Designing an antibody Fv against an Arthrobacter DUF3168 protein

The most distinctive residue of this site is a strand leucine that offers its backbone to the antibody's light chain while also touching the heavy chain. It belongs to our target, a DUF3168 domain-containing protein from an unclassified Arthrobacter. All structures and binding effects here are computed; none is measured.

Target sequence: MSDALVFPSSRAGLFALIDGTVHEGEPVTACYHLQVDSSASLQGPFPLVHIHGRGGTQGFIDRVERRTIDVYAEGEKAERVLQSITAFICGANIDTPAGFFDSITCDGTPEETDYPSDTLNQATATFMITARPIN

Starting Fv: VH: EVQLLESGGGLVQPGGSLRLSCAASGFTISHYSMNWVRQAPGKGLEWVSSISSRSGSTYYADSLKGRFTISRDNSKNTLYLQMNSLRAEDTAVYYCARGSFGQPAIWGQGTLVTVSS VL: QSVLTQPPSASGTPGQRVTISCTGTSSDIGEDSYVSWYQQLPGTAPKLLIYGEDINISGVPNRFSGSKSGTSASLAISGLRSEDFADYYCGTLDKSLHRTVFGGGTRLEIK

Predicted structure:
Amino acid sequence: MSDALVFPSSRAGLFALIDGTVHEGEPVTACYHLQVDSSASLQGPFPLVHIHGRGGTQGFIDRVERRTIDVYAEGEKAERVLQSITAFICGANIDTPAGFFDSITCDGTPEETDYPSDTLNQATATFMITARPIN
Amino acid sequence: EVQLLESGGGLVQPGGSLRLSCAASGFTISHYSMNWVRQAPGKGLEWVSSISSRSGSTYYADSLKGRFTISRDNSKNTLYLQMNSLRAEDTAVYYCARGSFGQPAIWGQGTLVTVSS
Amino acid sequence: QSVLTQPPSASGTPGQRVTISCTGTSSDIGEDSYVSWYQQLPGTAPKLLIYGEDINISGVPNRFSGSKSGTSASLAISGLRSEDFADYYCGTLDKSLHRTVFGGGTRLEIK
Repeated sequence: MSDALVFPSSRAGLFALIDGTVHEGEPVTACYHLQVDSSASLQGPFPLVHIHGRGGTQGFIDRVERRTIDVYAEGEKAERVLQSITAFICGANIDTPAGFFDSITCDGTPEETDYPSDTLNQATATFMITARPIN
Repeated sequence: EVQLLESGGGLVQPGGSLRLSCAASGFTISHYSMNWVRQAPGKGLEWVSSISSRSGSTYYADSLKGRFTISRDNSKNTLYLQMNSLRAEDTAVYYCARGSFGQPAIWGQGTLVTVSS
Repeated sequence: QSVLTQPPSASGTPGQRVTISCTGTSSDIGEDSYVSWYQQLPGTAPKLLIYGEDINISGVPNRFSGSKSGTSASLAISGLRSEDFADYYCGTLDKSLHRTVFGGGTRLEIK
């Protein structure tokens, strides 16, 4: 009797699109959780892509989820990798191993943040992911 | 090894001044936001001040009313807190803390400031 | 000056699970806020335990976890041990005012 709508996971979709892909000549590692040592230093491998964020809306037959992607890498590489990832994933009618998404769009401009360590920079962008039910 | 060592605490009369220092080792102080947090005896944590990593912008708790100044000397890898017009309610252990992702993360052992007649 | 609200005390027995709450306003704890948790053992400096829901800190046992819902956050401690006796503080950064805000602290007793 339960016919609740089921949507593809936007977090899993982004992971599937990003993890292990090559940007700026290097494969990136995606994660849902950051690993930090006892000195509060972020652990690699780098470039590291952190997929997180919450929020969004559910309309009549669709769901829009907001996700944030942070890239950690040395120097200017963090921003360049993020720009490459953005160009790679944004668009319409995106098939992933985790499901089909109607669109992925970038919502806002990257912001500068404090360094996570002496050698690393962070670049960040927010994305809106639209999907329809799979059932 | 990341370490923070506060110094400069002591006994001071109301209305007096004191300068706290925080020597940092194992990291470059200008690459992180830095914080002062205090704890009055038997009380909880109270954020006092911070200085941002990139811009060097400074921020203060409203309760200080312009009496304290945070600064850093990047060549000495040292953070400072200049405290003026001290009051009895400023009595506390003062902690230096390195920020991580925008919030205090690595803490020193603290230095005690006692403001008493 | 804004203060996050925590219960003044909590207790449990070894092996049990306890939660410690932390409540603020939407300007303190919002959708994009990361709530930190600090452990302060008697006579020592605070130590960062938790940073949001998705940062794992080396040396912190997995039995410590944080969560957030609405304007509230929770620290969960499973498998309580006698060494967990401490004061626990939540904290957040108010990005618009560039201020760190702490909770009043919770004393956790282990029976």

Numbering runs sequentially along each chain, without an antibody scheme. Binder residues are marked heavy or light; all others are the target's.

Initially, light CDR-L2 pairs backbone to backbone with that leucine, Leu34, and with Val36. The heavy chain meets two target loops, one around Ser39 and one spanning Asp114 to Asp118. Each round modifies the template, meaning the best design so far, and is judged against it. Replacements come in pairs, so their individual effects can only be inferred.

Round 1. Changing heavy phenylalanine 101 to tyrosine and light asparagine 56 to histidine is expected to reduce affinity. In CDR-H3, the phenylalanine rests against target Leu34 and Tyr72, whereas the tyrosine lies against Pro116, perhaps because its hydroxyl suits the original spot poorly. The histidine adds contact with target His33 and a hydrogen bond to Gln35, but the pair is discarded.

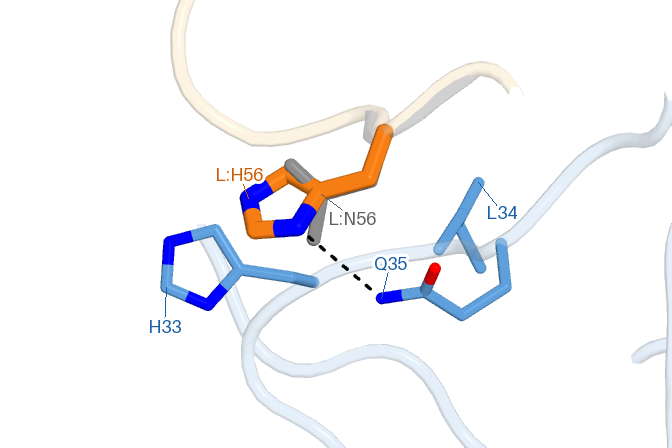
Light asparagine 56 to histidine beside target His33, Leu34 and Gln35, with the old side chain gray, the new one orange and target residues blue. In every panel, a dashed line is a polar contact in that particular model; only those that persist from model to model count as bonds in the text.

Round 2. With light glutamate 53 to glutamine and light aspartate 54 to serine, the expected result is reduced affinity. Neutralizing these CDR-L2 acids removes a salt bridge to target Arg54 and a hydrogen bond to His50. Backbone pairing with Leu34 survives, suggesting that the side chains matter in their own right. The template stands.

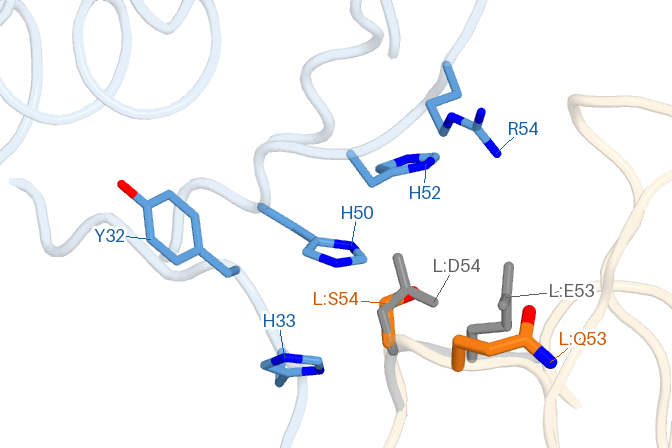
Light glutamate 53 to glutamine and aspartate 54 to serine, near target His33, His50 and Arg54.

Round 3. Heavy tyrosine 32 to lysine, with heavy arginine 54 to tyrosine, is expected to reduce affinity sharply. The template's CDR-H1 tyrosine covers target Pro116 and Ser117, while its CDR-H2 arginine touches Tyr115 and hydrogen-bonds to Asn121. The variant cannot be placed reliably, so its contacts are unknown, and it is dropped.

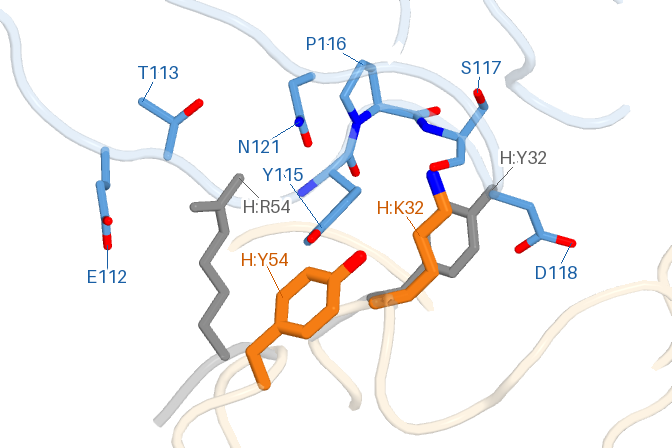
Heavy tyrosine 32 to lysine and arginine 54 to tyrosine, overlaid on the template's pose near target Tyr115, Pro116 and Asn121.

Round 4. Pairing heavy tyrosine 32 to glutamate with heavy phenylalanine 101 to asparagine is expected to reduce affinity greatly. Polar groups replace the rings that met target Pro116, Leu34 and Tyr72, plausibly sacrificing buried nonpolar surface. No dependable binding arrangement emerges, and neither replacement is kept.

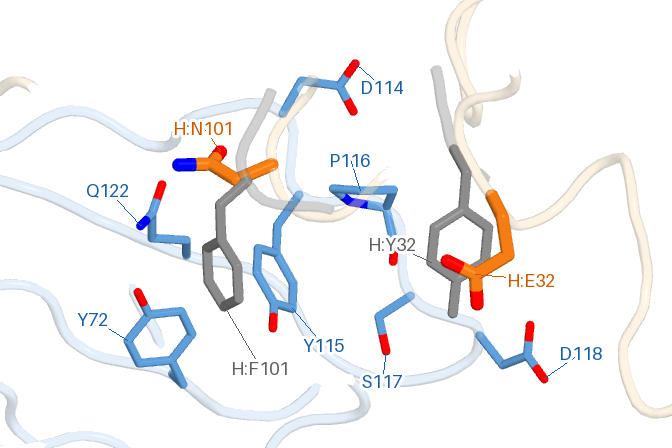
Heavy tyrosine 32 to glutamate and phenylalanine 101 to asparagine, near target Tyr72, Pro116 and Ser117.

Round 5. The replacements are heavy serine 53 to threonine and heavy arginine 98 to methionine, and much reduced affinity is expected. The serine only grazes target Asp114, but the arginine donates a hydrogen bond to the Ser39 backbone, which methionine's side chain cannot do. That loss may explain why the complex becomes uncertain. The template stays.

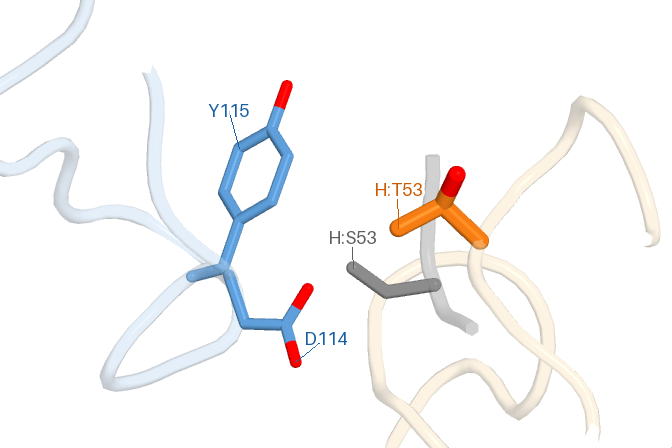
Heavy serine 53 to threonine, overlaid on the template's pose near target Asp114 and Tyr115.

Round 6. Heavy arginine 98 to serine plus light tyrosine 34 to phenylalanine is expected to reduce affinity severely. The variant has no trustworthy placement and is set aside. Because the CDR-L1 tyrosine only brushes target His52, suspicion falls again on losing the arginine's bond to Ser39.

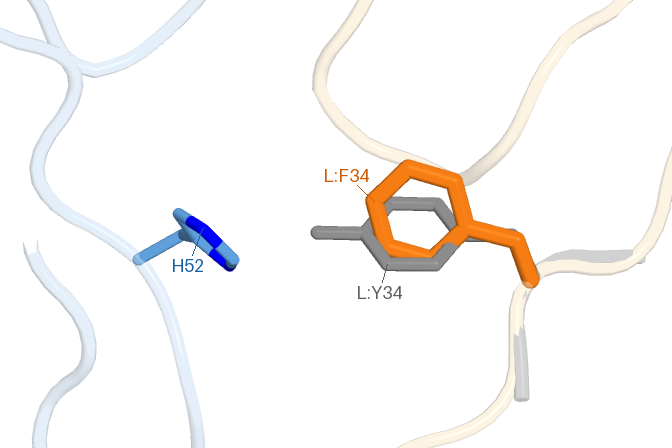
Light tyrosine 34 to phenylalanine, overlaid on the template's pose near target His52.

Round 7. Changing heavy threonine 28 to valine and light asparagine 56 to tryptophan is expected to enhance affinity. The valine keeps a backbone hydrogen bond to target Asp118 and now also leans against it. The tryptophan preserves the strand pairing and adds contact with target His33. Nearby, heavy Tyr32 gains a hydrogen bond to Asp118. A closer fit at either site may contribute, and both replacements enter the template.

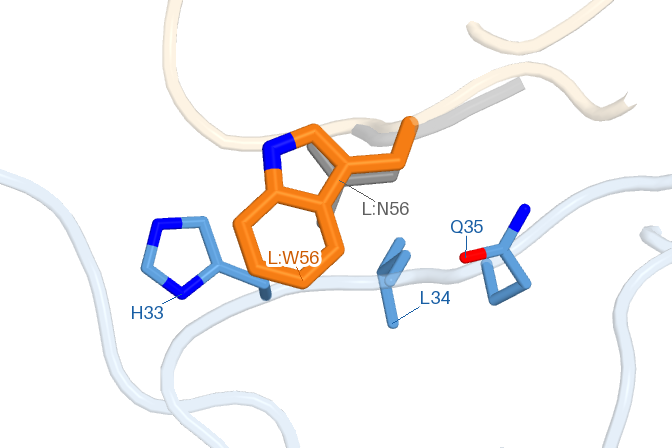
Light asparagine 56 to tryptophan beside target His33, Leu34 and Gln35.

Round 8. For heavy serine 53 to arginine with light tyrosine 34 to phenylalanine, reduced affinity is expected. The serine's hydrogen bond to the target Thr113 backbone gives way to glancing contacts, and heavy Val28 loses Asp118, so arginine may be too long here. The phenylalanine makes no lasting contact. Neither is retained.

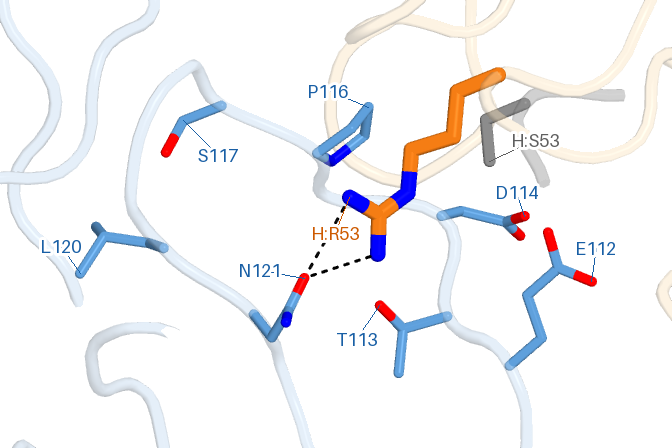
Heavy serine 53 to arginine near target Thr113, Pro116 and Asn121.

Round 9. Heavy valine 28 to threonine and heavy glycine 102 to asparagine are together expected to reduce affinity sharply. The template's glycine bonds through its backbone to target Asp114, while the rejected variant cannot be positioned with confidence. Since threonine was tolerated at the start, adding a side chain in CDR-H3 seems the likelier problem.

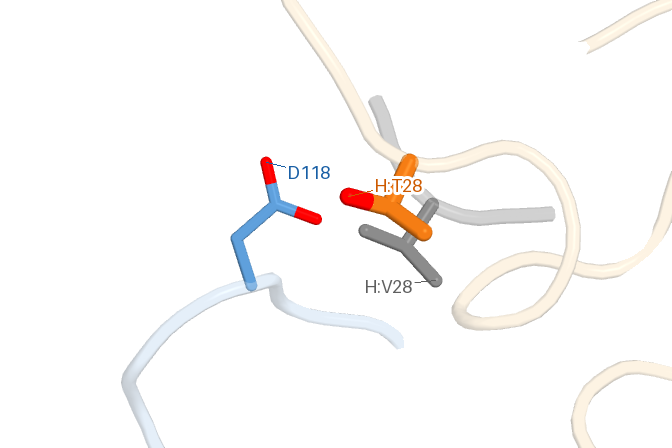
Heavy valine 28 to threonine beside target Asp118.

Round 10. Combining heavy glycine 99 to proline with light aspartate 32 to asparagine is expected to reduce affinity. Proline settles against target Asp114, but heavy Gly102 loses its bond there and heavy His31 releases Tyr115. The asparagine trades a salt bridge with target Arg66 for a hydrogen bond to Thr68. Either loop stiffening or lost charge could be responsible. The template holds.

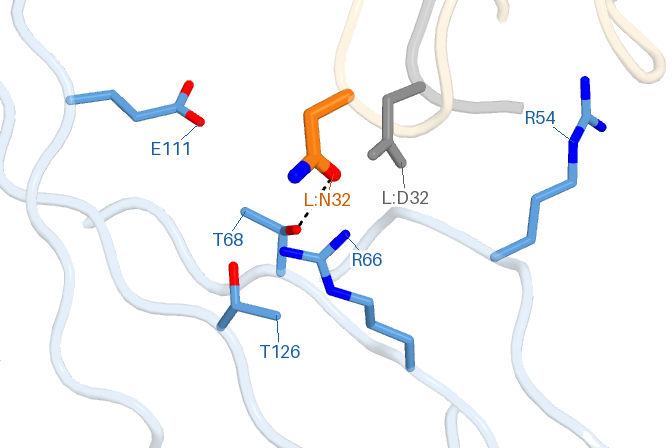
Light aspartate 32 to asparagine near target Arg66 and Thr68.

Round 11. Light glutamate 31 to aspartate accompanies light isoleucine 55 to leucine, and the pair is expected to reduce affinity. The acid still bridges to target Arg66, and the leucine still meets Leu34 and Val36. Heavy His31 loses a bond to Asp118, but other contacts appear, leaving no clear explanation. Both replacements are dropped.

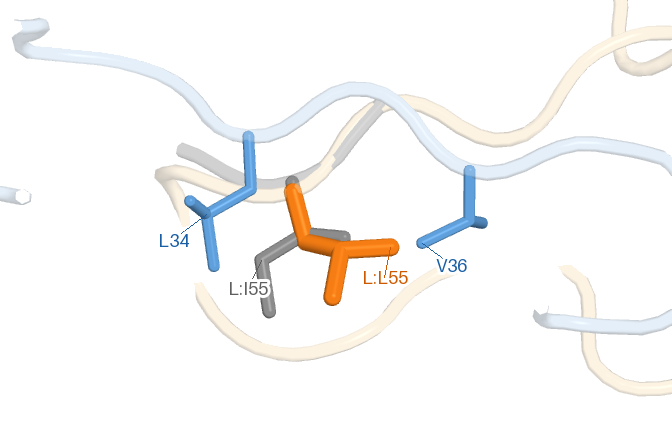
Light isoleucine 55 to leucine beside target Leu34 and Val36.

Round 12. With light glutamate 53 to aspartate and light aspartate 54 to glutamine, affinity is expected to be reduced. Either acid at light 53 merely skims target His33. The glutamine keeps the Leu34 backbone pairing but lies against His52, giving up the His50 hydrogen bond. This echoes round 2, and the template is unchanged.

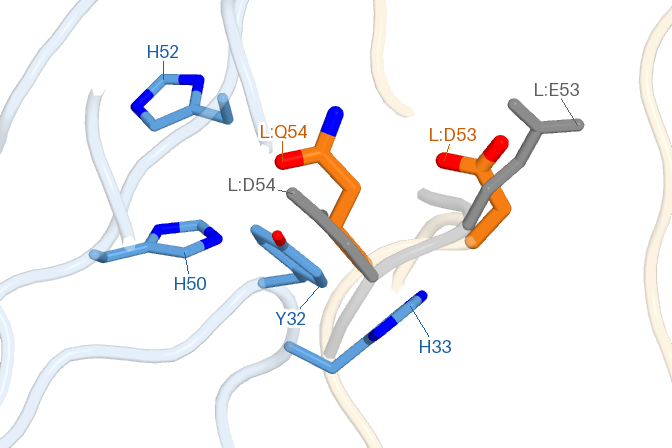
Light glutamate 53 to aspartate and aspartate 54 to glutamine, near target His33, His50 and His52.

Round 13. Heavy valine 28 to threonine, alongside heavy glutamine 103 to leucine, is expected to reduce affinity. Threonine retains the backbone bond to target Asp118 without valine's close packing, and leucine loses glutamine's faint contact with Asp114. Heavy residues 31 to 33 each shed a hydrogen bond, suggesting a looser CDR-H1. Valine stays, as does glutamine.

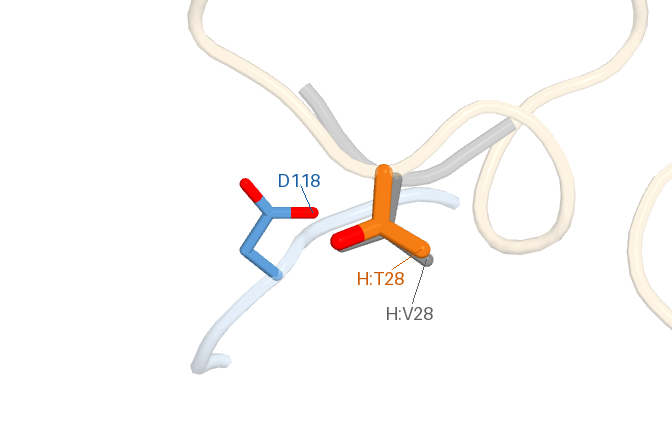
Heavy valine 28 to threonine next to target Asp118.

Round 14. For heavy serine 100 to leucine with light tyrosine 34 to arginine, enhanced affinity is expected. Leucine exchanges a backbone bond to target Asp114 for contact with Pro116, which heavy Tyr32 also touches again. The arginine, like the tyrosine, hardly reaches target His50 and His52. Covering the nonpolar proline may outweigh the contacts that heavy His31 loses. Both replacements carry forward.

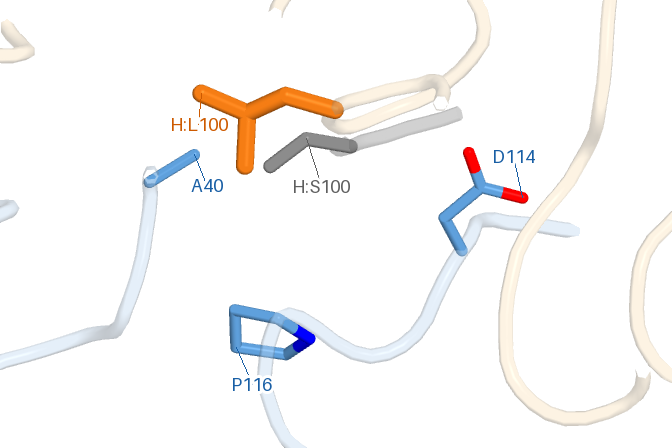
Heavy serine 100 to leucine near target Ala40, Asp114 and Pro116.

Round 15. Heavy glycine 99 to asparagine plus light tryptophan 56 to glutamate is expected to enhance affinity. Neither residue at heavy 99 steadily touches the target. Glutamate preserves the strand pairing while lying along target His33 and Gln35 and hydrogen-bonding to both. A carboxylate plausibly suits these polar donors, though an indirect effect of the asparagine remains possible. The template takes both.

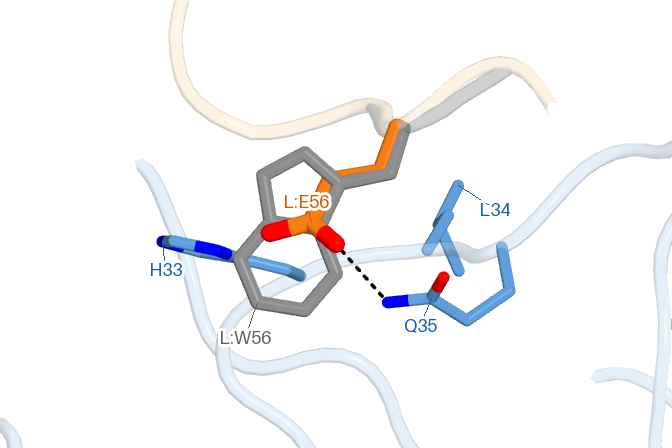
Light tryptophan 56 to glutamate beside target His33, Leu34 and Gln35.

Round 16. Changing light aspartate 54 to glutamate and light serine 58 to asparagine is expected to reduce affinity. The asparagine keeps its predecessor's contacts and adds packing against target Val36. The glutamate still touches target His50 but no longer hydrogen-bonds to it, suggesting that length matters even when charge is preserved. Neither is adopted.

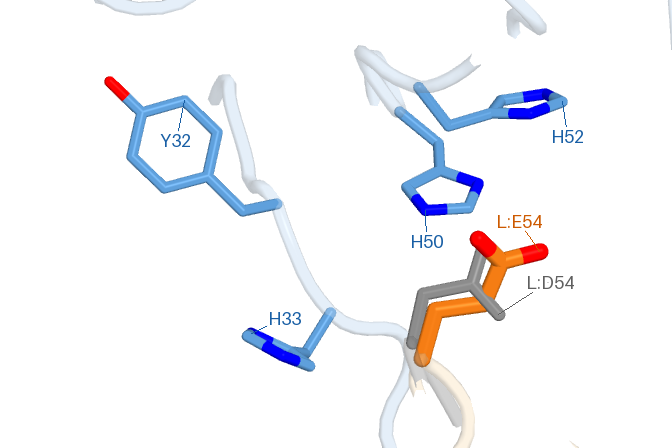
Light aspartate 54 to glutamate near target His33, His50 and His52.

Round 17. Heavy glycine 102 to aspartate, with heavy isoleucine 106 to glycine, is expected to reduce affinity greatly. Removing the isoleucine side chain ends its packing against target Ser39 and Ala40. The aspartate finds no steady partner and may be repelled by target Asp114, which also loses its bond to heavy Ser33. The template remains.

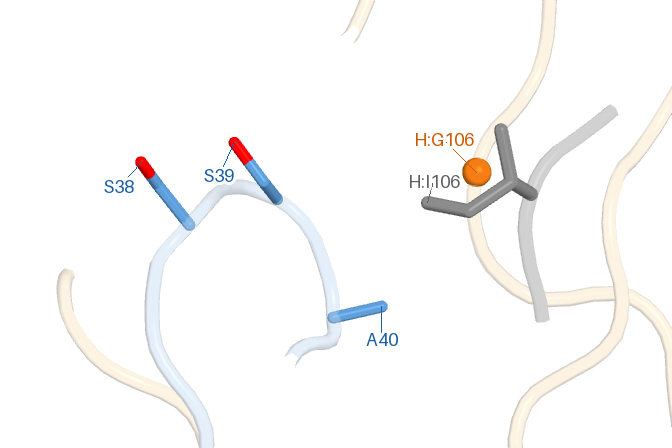
Heavy isoleucine 106 to glycine near target Ser38, Ser39 and Ala40.

The best design overall comes from round 15, with a confidently modelled interface and a predicted affinity far above that of the start. It carries heavy threonine 28 to valine, glycine 99 to asparagine and serine 100 to leucine, plus light tyrosine 34 to arginine and asparagine 56 to glutamate.

Final Fv: VH: EVQLLESGGGLVQPGGSLRLSCAASGFVISHYSMNWVRQAPGKGLEWVSSISSRSGSTYYADSLKGRFTISRDNSKNTLYLQMNSLRAEDTAVYYCARNLFGQPAIWGQGTLVTVSS VL: QSVLTQPPSASGTPGQRVTISCTGTSSDIGEDSRVSWYQQLPGTAPKLLIYGEDIEISGVPNRFSGSKSGTSASLAISGLRSEDFADYYCGTLDKSLHRTVFGGGTRLEIK

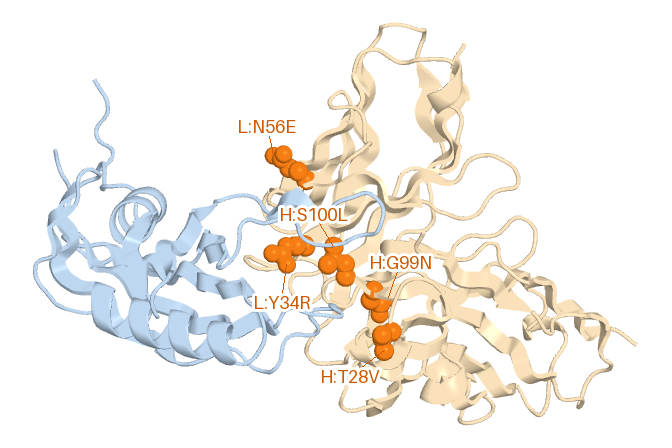
The whole final complex, with the target pale blue, the binder pale orange and side chains that differ from the start as orange spheres.

What does this target want? On the light chain, the predictions favor backbone pairing of positions 54, 56 and 58 with target Leu34 and Val36. Side chains then tune the fit: short, acidic light Asp54 for His50, branched light Ile55 for the strand's nonpolar residues, and light Glu56 for His33 and Gln35. Light Glu31 and Asp32 supply negative charge opposite target Arg66.

On the heavy chain, the predictions favor aromatic rings at 32 and 101, facing target Ser117 and the Leu34 and Tyr72 patch respectively. Heavy Arg98 and Ile106 hold the Ser39 loop with a hydrogen bond donor and a nonpolar side chain. Small heavy Ser33 and Ser53 bond to target Asp114, and nonpolar heavy Val28 and Leu100 each accompany a predicted gain.

Although no replacement is tested alone, the predictions argue against removing those heavy-chain rings or heavy Arg98, adding a side chain at heavy Gly102, stripping heavy Ile106, or lengthening or neutralizing light Asp54.